Client: The target is the YfcL protein from Alteromonadaceae: MSEPIYVQKILDQLDTMMESEDADALFISGYLRGQVTYVVGQLEINQQLTENTFIKEVNKALVTARQSGELSSQDAEFVEQAWATLLK

The starting minibinder is: MKRKRKTIEEITRILLVIQLRRIFKFFRENSNPEAIYYIIEDFLSFLISILKKEEKEKEKERQ

In silico complex, binder last:
């Protein structure tokens, strides 16, 4: 599966974050990789993968993660802030 | 009260549970093995990397 450049850019940034000695960065990178790959896989199956749909669906997944209790409020805040930074 | 930092073991356990639930959900809703392999392979690569970091941390402590 060949990934679009905008997905590749995000995954490369997560690889860099994983090399950090910071435990929070390690957790964030692993969590976001899971959300990113899930969203890419789902959108690819539905032939709906674009930069807009990718960003939109990851944003929705993070909202769901906080609301469902999958992430604590603190972890969700860290993940959401990191995601916003990655999109700049 | 100070925030408690997660250990590498805790991070691995938390992410393993979250990702396994997500993989089962994906499989239940979709039957595309190529997409499932994509998700699984990426997660396994991440797990290998995290285990190598733990090994390096233990090596430093012995010195």
């Amino acid at each position: 599966m060949s990934e679009p450049i905008y997905v590749q850019k995000i995954l490369d940034q997560l690889d860099t974050m994983m090399e950090s000695e910071d435990a929070d960065a390690l957790f964030i990178s692993g969590y976001l990789r899971g959300q990113v790959t899930y969203v890419v896989g789902q959108l690819e199956i539905n032939q709906q993968l674009t930069e807009n749909t990718f960003i939109k669906e990851v944003n929705k997944a993070l909202v769901t993660a906080r609301q469902s209790g999958e992430l604590s409020s603190q972890d969700a805040e860290f993940v959401e802030q990191a995601w916003a930074t990655l999109l700049k | 009260m100070k925030r408690k930092r997660k250990t590498i073991e805790e991070i691995t356990r938390i992410l393993l549970v979250i990702q396994l639930r997500r993989i089962f959900k994906f499989f239940r809703e979709n039957s595309n093995p190529e997409a499932i392999y994509y998700i699984i392979e990426d997660f396994l690569s991440f797990l290998i990397s995290i285990l190598k970091k733990e090994e390096k941390e233990k090596e430093k402590e012995r010195q």

Consultant: All structures and outcomes here are computed predictions, not measurements, and real binding may differ.

Client: What does the first trial, binder Ile18 to Pro, Phe26 to His, Ala35 to Glu and Lys60 to Leu, do to the interaction?

Consultant: It is predicted to loosen it greatly, leaving no reliable pose. Ile18 normally rests on target Tyr31, and Phe26 and Ala35 cover target Gly41. Proline may disrupt the first helix, while polar replacements probably suit that patch poorly.

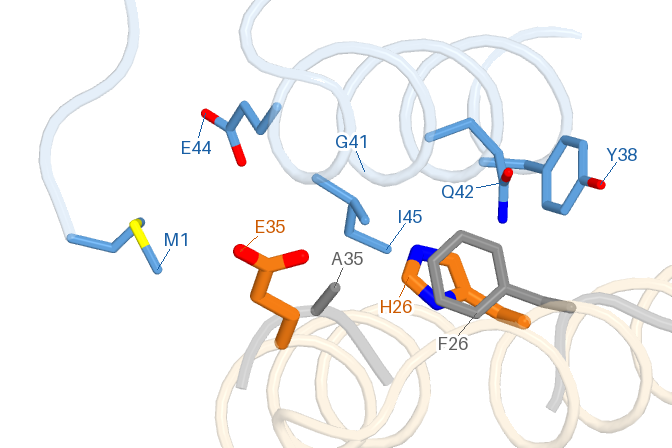
Phe26 to His and Ala35 to Glu near target Tyr38 and Gly41, with old side chains gray, new ones orange and target residues blue. Here and below, any dashes link polar atoms that lie close in one sampled model; the text goes by what most predictions agree on, which may be fewer bonds.

Client: What is the net effect of Arg21 to Ser, Tyr38 to Phe and Ser49 to Arg?

Consultant: Essentially none is predicted, so the parent sequence stays. Phe38 keeps tyrosine's packing but loses its hydrogen bond to target Glu3. Arg49 gains a salt bridge to target Asp15, possibly offset by repulsion from target Arg33.

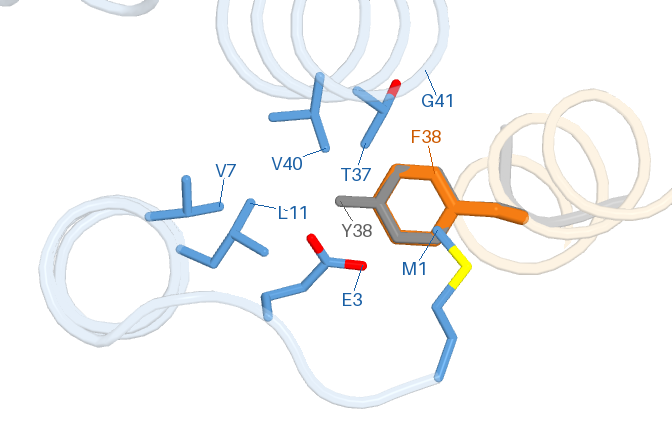
Tyr38 to Phe near target Glu3, Thr37 and Val40.

Client: How would you categorise Arg21 to Ile, Lys25 to Met and Ile50 to Val?

Consultant: Affinity-reducing, by prediction. The shorter Val50 hardly reaches target Leu26, and binder Lys6 and Ile14 lose their packing against target Phe27, which may together explain the decline.

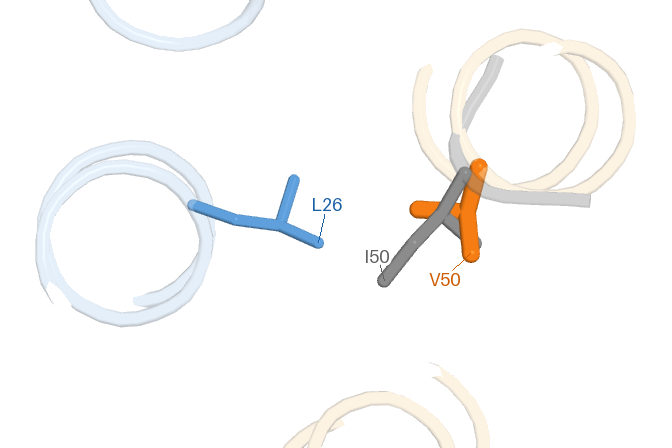
Ile50 to Val near target Leu26.

Client: If the parent sequence acquires Arg3 to Lys, Arg5 to Ala, Lys6 to Met and Lys53 to Glu, which way would binding move?

Consultant: Sharply downward in the prediction, with no dependable complex. The original Arg3, Arg5 and Lys6 pair with target Asp24, Asp22 and Asp75, so losing positive charge beside this acidic patch may hurt.

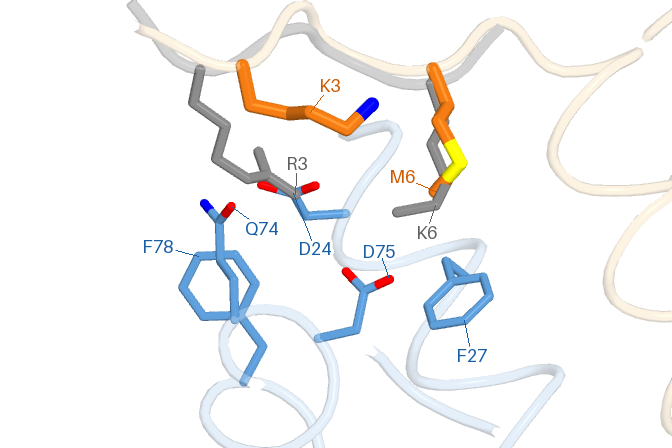
Arg3 to Lys and Lys6 to Met near target Asp24, Phe27 and Asp75.

Client: What do Ile18 to Tyr, Asn32 to Val, Glu34 to Ala and Ala35 to Leu do to the interaction?

Consultant: They are expected to weaken it severely, and the binder's placement becomes uncertain. Larger side chains may crowd target Tyr31 and Gly41, where Ile18 and Ala35 sit, but no substitution is isolated.

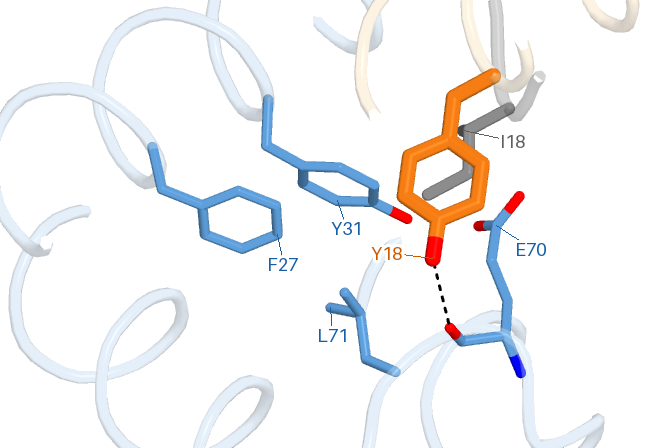
Ile18 to Tyr near target Tyr31 and Glu70.

Client: What is the net effect of Arg3 to Asp, Arg5 to Tyr, Ile18 to Glu and Lys25 to Met?

Consultant: A large predicted loss in binding, without a credible pose. In the parent's arrangement, Asp3 would face target Asp24 and Glu18 would face target Glu70, suggesting charge repulsion.

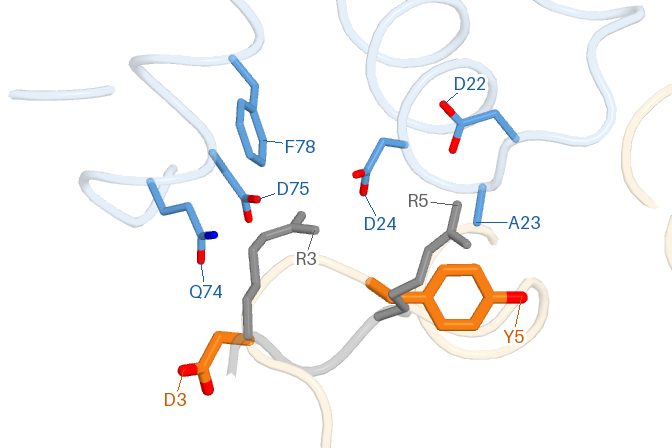
Arg3 to Asp and Arg5 to Tyr near target Asp22 and Asp24.

Client: Which category fits Lys4 to Leu, Lys6 to Tyr, Ile11 to Val and Asn30 to Tyr?

Consultant: Affinity-enhancing, as modelled, and all four enter the parent sequence. Where Lys4 has no stable partner, Leu4 nestles against target Phe27 and Phe78. Tyr6 replaces a salt bridge to target Asp75 with a hydrogen bond, while Val11 gives up target Leu26. Tyr30 keeps target Ile45 and adds a hydrogen bond to target Gln42. Broader packing at both ends of the interface plausibly helps.

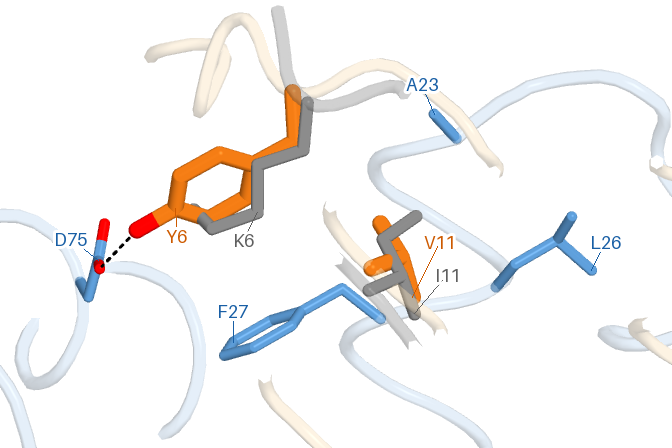
Lys6 to Tyr and Ile11 to Val near target Ala23, Phe27 and Asp75.

Client: Where would binding go with Arg3 to Asp, Arg22 to His and Tyr30 to Ser?

Consultant: Downward, the prediction says. Asp3 forfeits salt bridges to target Asp22 and Asp24. His22 hydrogen-bonds to target Glu70 but lacks arginine's salt bridge and its packing on target Gly34 and Gln35. The small Ser30 loses target Gln42.

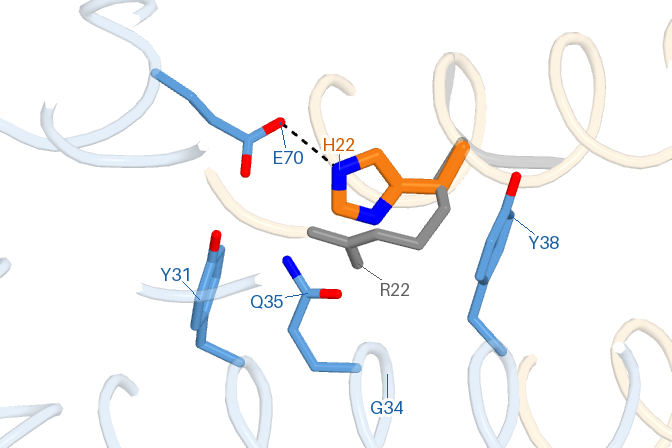
Arg22 to His near target Gly34, Tyr38 and Glu70.

Client: How do Arg3 to Pro, Ala35 to Met and Asp42 to Asn affect the interaction?

Consultant: They are predicted to tighten it, and all three join the parent sequence. Ala35 touches only target Ile45 at this stage, whereas Met35 also reaches target Met1, Gly41 and Glu44. Asn42 holds target Arg33 by a hydrogen bond instead of a salt bridge, and Pro3 makes no lasting contact. The added packing may outweigh the lost charge pairs.

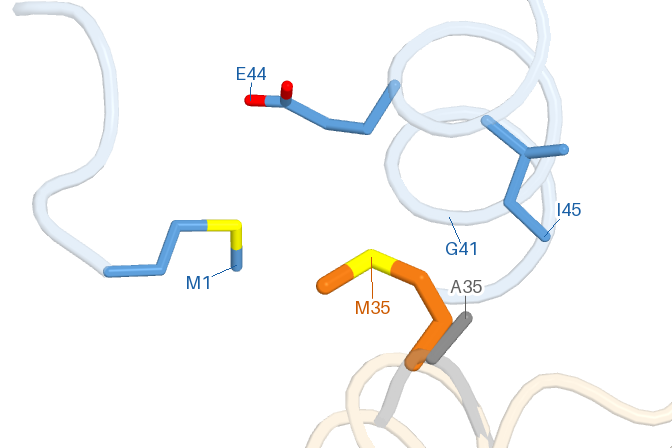
Ala35 to Met near target Met1, Gly41, Glu44 and Ile45.

Client: What is the net result of Ile40 to Val, Phe46 to Ile and Glu59 to Ala?

Consultant: A large computed loss in binding, with no trustworthy pose. Of the three original residues, only Phe46 contacts the target, at Met18 and Gly30. Its flat ring may cover that glycine better than a branched side chain does.

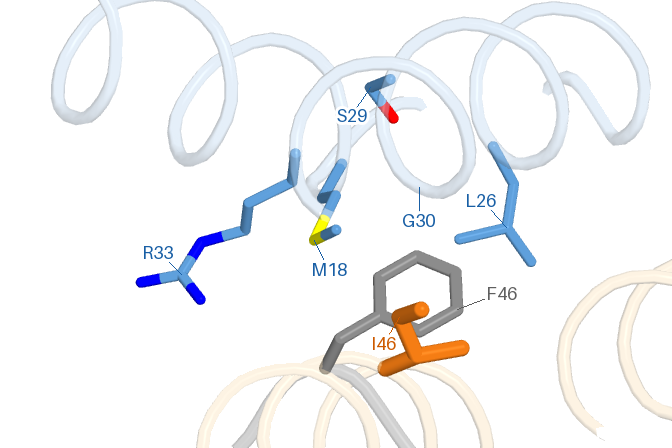
Phe46 to Ile near target Met18 and Gly30.

Client: How do you classify Ile8 to Leu, Ile14 to Lys and Asn32 to Ser?

Consultant: As affinity-reducing in the prediction. Position 8 shifts from target Leu26 to Ala23, and binder Ile50 also loses that leucine. Lys14 lies against target Phe27 and Ser32 keeps target Ile45, so uncovering the leucine seems the likelier cost.

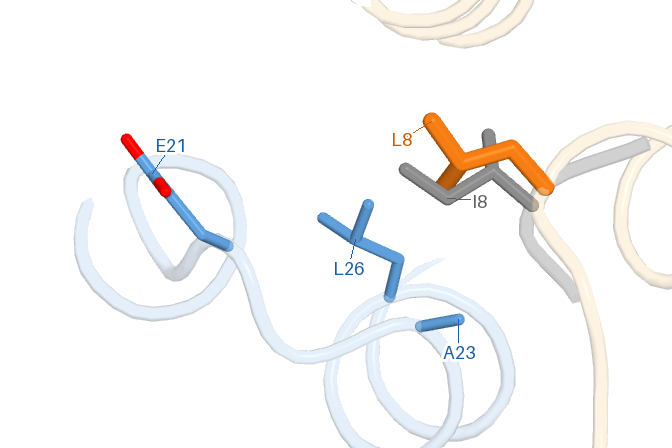
Ile8 to Leu near target Ala23 and Leu26.

Client: Suppose the parent sequence takes Val11 to Leu, Gln19 to Arg, Asn42 to Ile and Lys53 to Trp. Which way does binding move?

Consultant: Steeply downward, as modelled, with no settled placement. Ile42 cannot make asparagine's hydrogen bond to target Arg33, and Trp53 lacks the amine that bonds to the target backbone. Gln19 only grazes target Gly34 and Thr37, but arginine may not fit there.

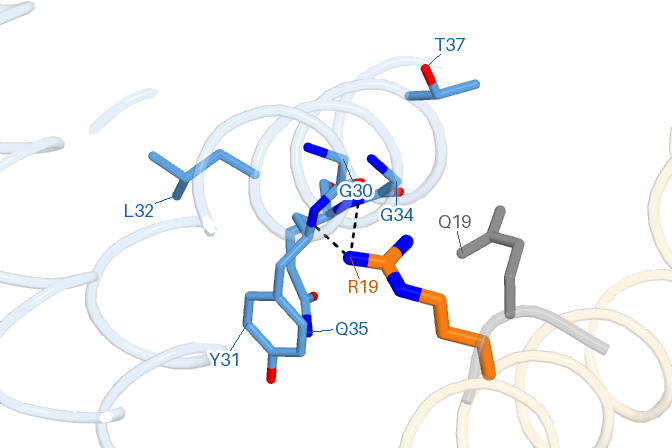
Gln19 to Arg near target Gly34 and Thr37.

Client: What happens to the interaction with Arg22 to Lys, Ile40 to Val, Ile48 to Asp and Arg62 to Asn?

Consultant: It is expected to hold about steady, and the parent sequence stays. Lys22 still lies on target Gly34 and Tyr38 without the salt bridge to target Glu70, suggesting that bridge is dispensable. The other three make no consistent contact. Tolerance of Val40 here also points toward Ile46 in the earlier trial containing both.

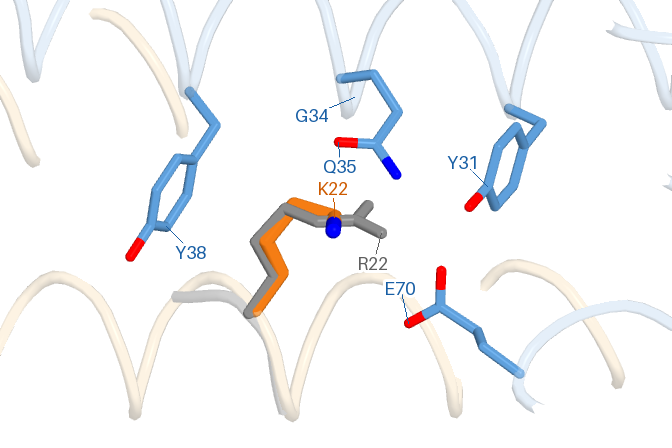
Arg22 to Lys near target Gly34, Tyr38 and Glu70.

Client: What is the net effect of Arg22 to His, Phe26 to Ser and Lys53 to Ile?

Consultant: A heavy predicted loss in binding, with no convincing complex. Serine removes a ring spanning target Tyr38, Gly41, Gln42 and Ile45, and isoleucine cannot reproduce lysine's hydrogen bonds to the backbone of target Met18 and Ser20. Either could contribute, as could the shorter His22.

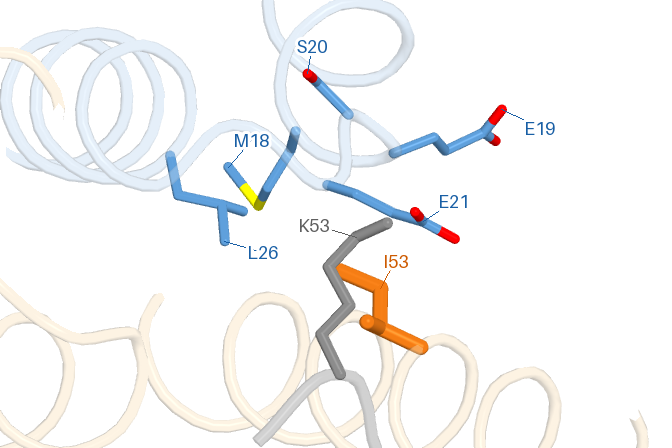
Lys53 to Ile near target Met18, Ser20 and Leu26.

Client: How would you categorise Arg5 to Leu, Tyr6 to Arg, Tyr38 to Arg and Asn42 to Asp?

Consultant: Strongly affinity-reducing, by prediction. In the current parent sequence, Arg5 engages target Asp24, Gln74, Asp75 and Phe78, and Leu5 holds none of them. Arg6, Arg38 and Asp42 all form salt bridges, but these apparently cannot compensate for that loss and the missing tyrosine packing on target Phe27, Thr37 and Val40.

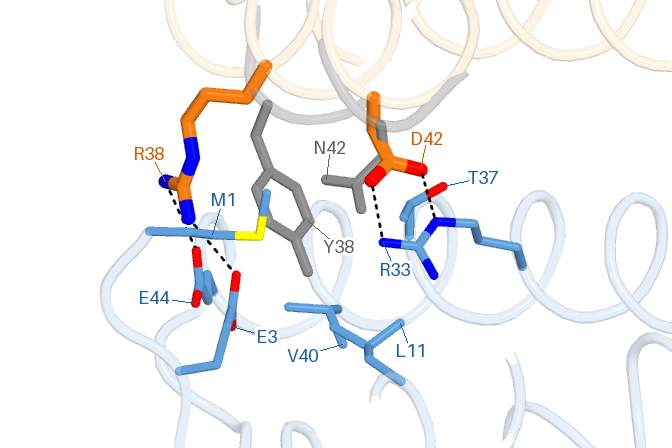
Tyr38 to Arg and Asn42 to Asp near target Glu3, Arg33 and Glu44.

Client: Where would Arg5 to Gly, Met35 to Ile and Ile50 to Leu send binding?

Consultant: Downward, according to the prediction. Gly5 retains only the backbone hydrogen bond to target Asp24, and Ile35 loses target Met1 and Glu44. Leu50 keeps target Leu26 and adds Met18, seemingly too little in return.

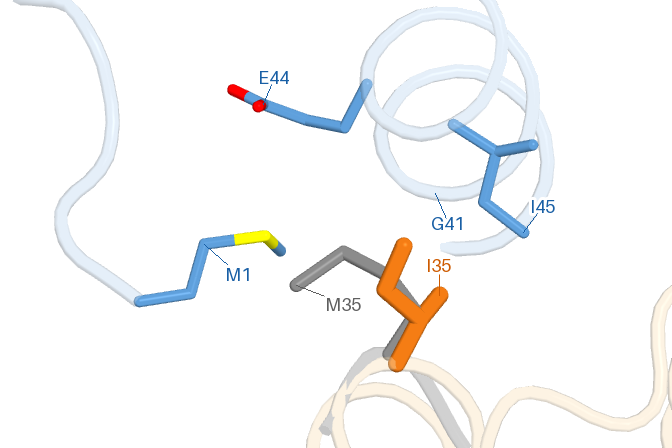
Met35 to Ile near target Met1, Gly41, Glu44 and Ile45.

Client: What do Arg5 to Lys, Tyr30 to Asn, Asn42 to Asp and Phe46 to Gln do to the interaction?

Consultant: They are predicted to loosen it greatly. Lys5 loses arginine's contacts despite sharing its charge. Asn30 still hydrogen-bonds to target Gln42 but no longer packs against it, and Gln46 leaves target Gly30. Asp42 regains the salt bridge to target Arg33, which again appears insufficient.

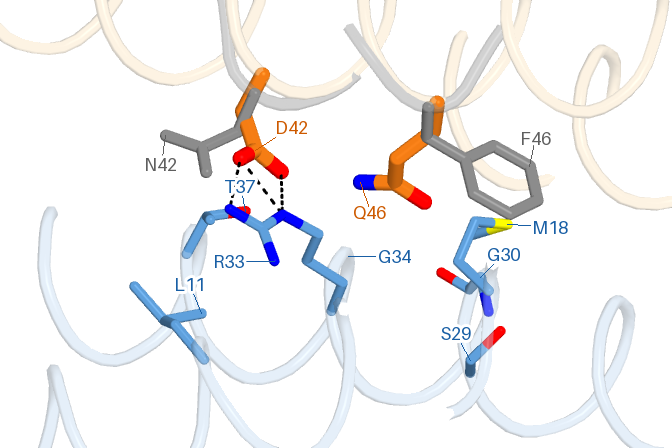
Phe46 to Gln and Asn42 to Asp near target Met18, Gly30 and Arg33.

Client: What is the net result of Leu4 to Met, Arg5 to Gly, Asn42 to Ser and Phe46 to Ile?

Consultant: A predicted loss in binding, which the contacts only partly explain. Leu4 touches just target Asp22 in this parent, whereas Met4 reaches target Phe27, Ile28 and Phe78. Ser42 hydrogen-bonds to target Arg33 and Thr37, and Ile46 retains target Met18 and Gly30. Losing the Arg5 side chain and the Phe46 ring may outweigh the gains.

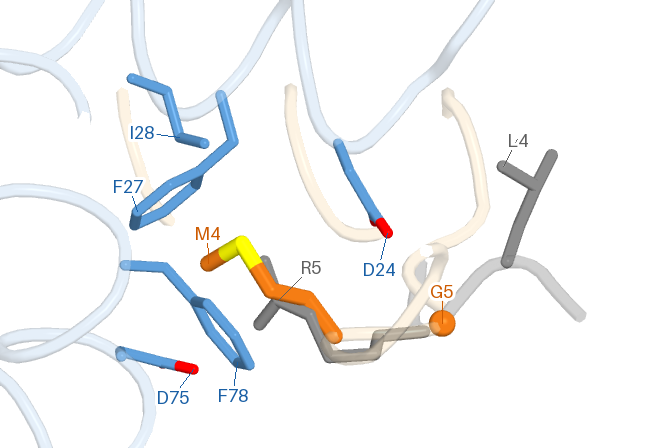
Leu4 to Met and Arg5 to Gly near target Asp24, Phe27 and Phe78, with the old binder laid onto the new pose.

Client: Which design comes out best overall?

Consultant: The one carrying Arg3 to Pro, Lys4 to Leu, Lys6 to Tyr, Ile11 to Val, Asn30 to Tyr, Ala35 to Met and Asp42 to Asn. Its interface is confidently modelled, and it is predicted to bind far better than the start: MKPLRYTIEEVTRILLVIQLRRIFKFFREYSNPEMIYYIIENFLSFLISILKKEEKEKEKERQ

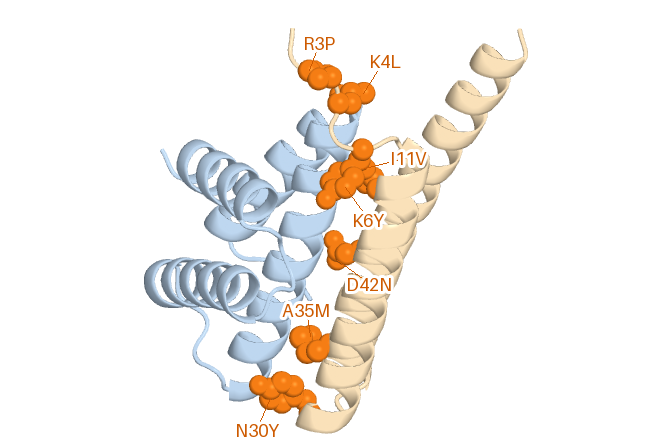
The final complex, with the target pale blue, the binder pale orange and side chains that differ from the start as orange spheres.

Client: What does this target want from a binder?

Consultant: The predictions favor broad packing with a few polar anchors, though grouped substitutions leave individual credit uncertain. In the binder's opening loop, they favor Arg5 and Tyr6 against target Asp75, Phe27 and Phe78. Along the first helix, they favor Ile18 on target Tyr31, a long arginine or lysine at 22, and aromatic rings at 26 and 30 around target Gln42 and Ile45.

On the second helix, they favor flexible Met35, a ring at 38, a hydrogen-bonding partner for target Arg33 at 42, Phe46 over target Gly30, and Lys53 reaching the target backbone. Ile8 and Ile50 keep target Leu26 covered. The predictions argue against placing acids beside the target's acidic residues, putting proline inside a helix, or trading aromatic packing for salt bridges.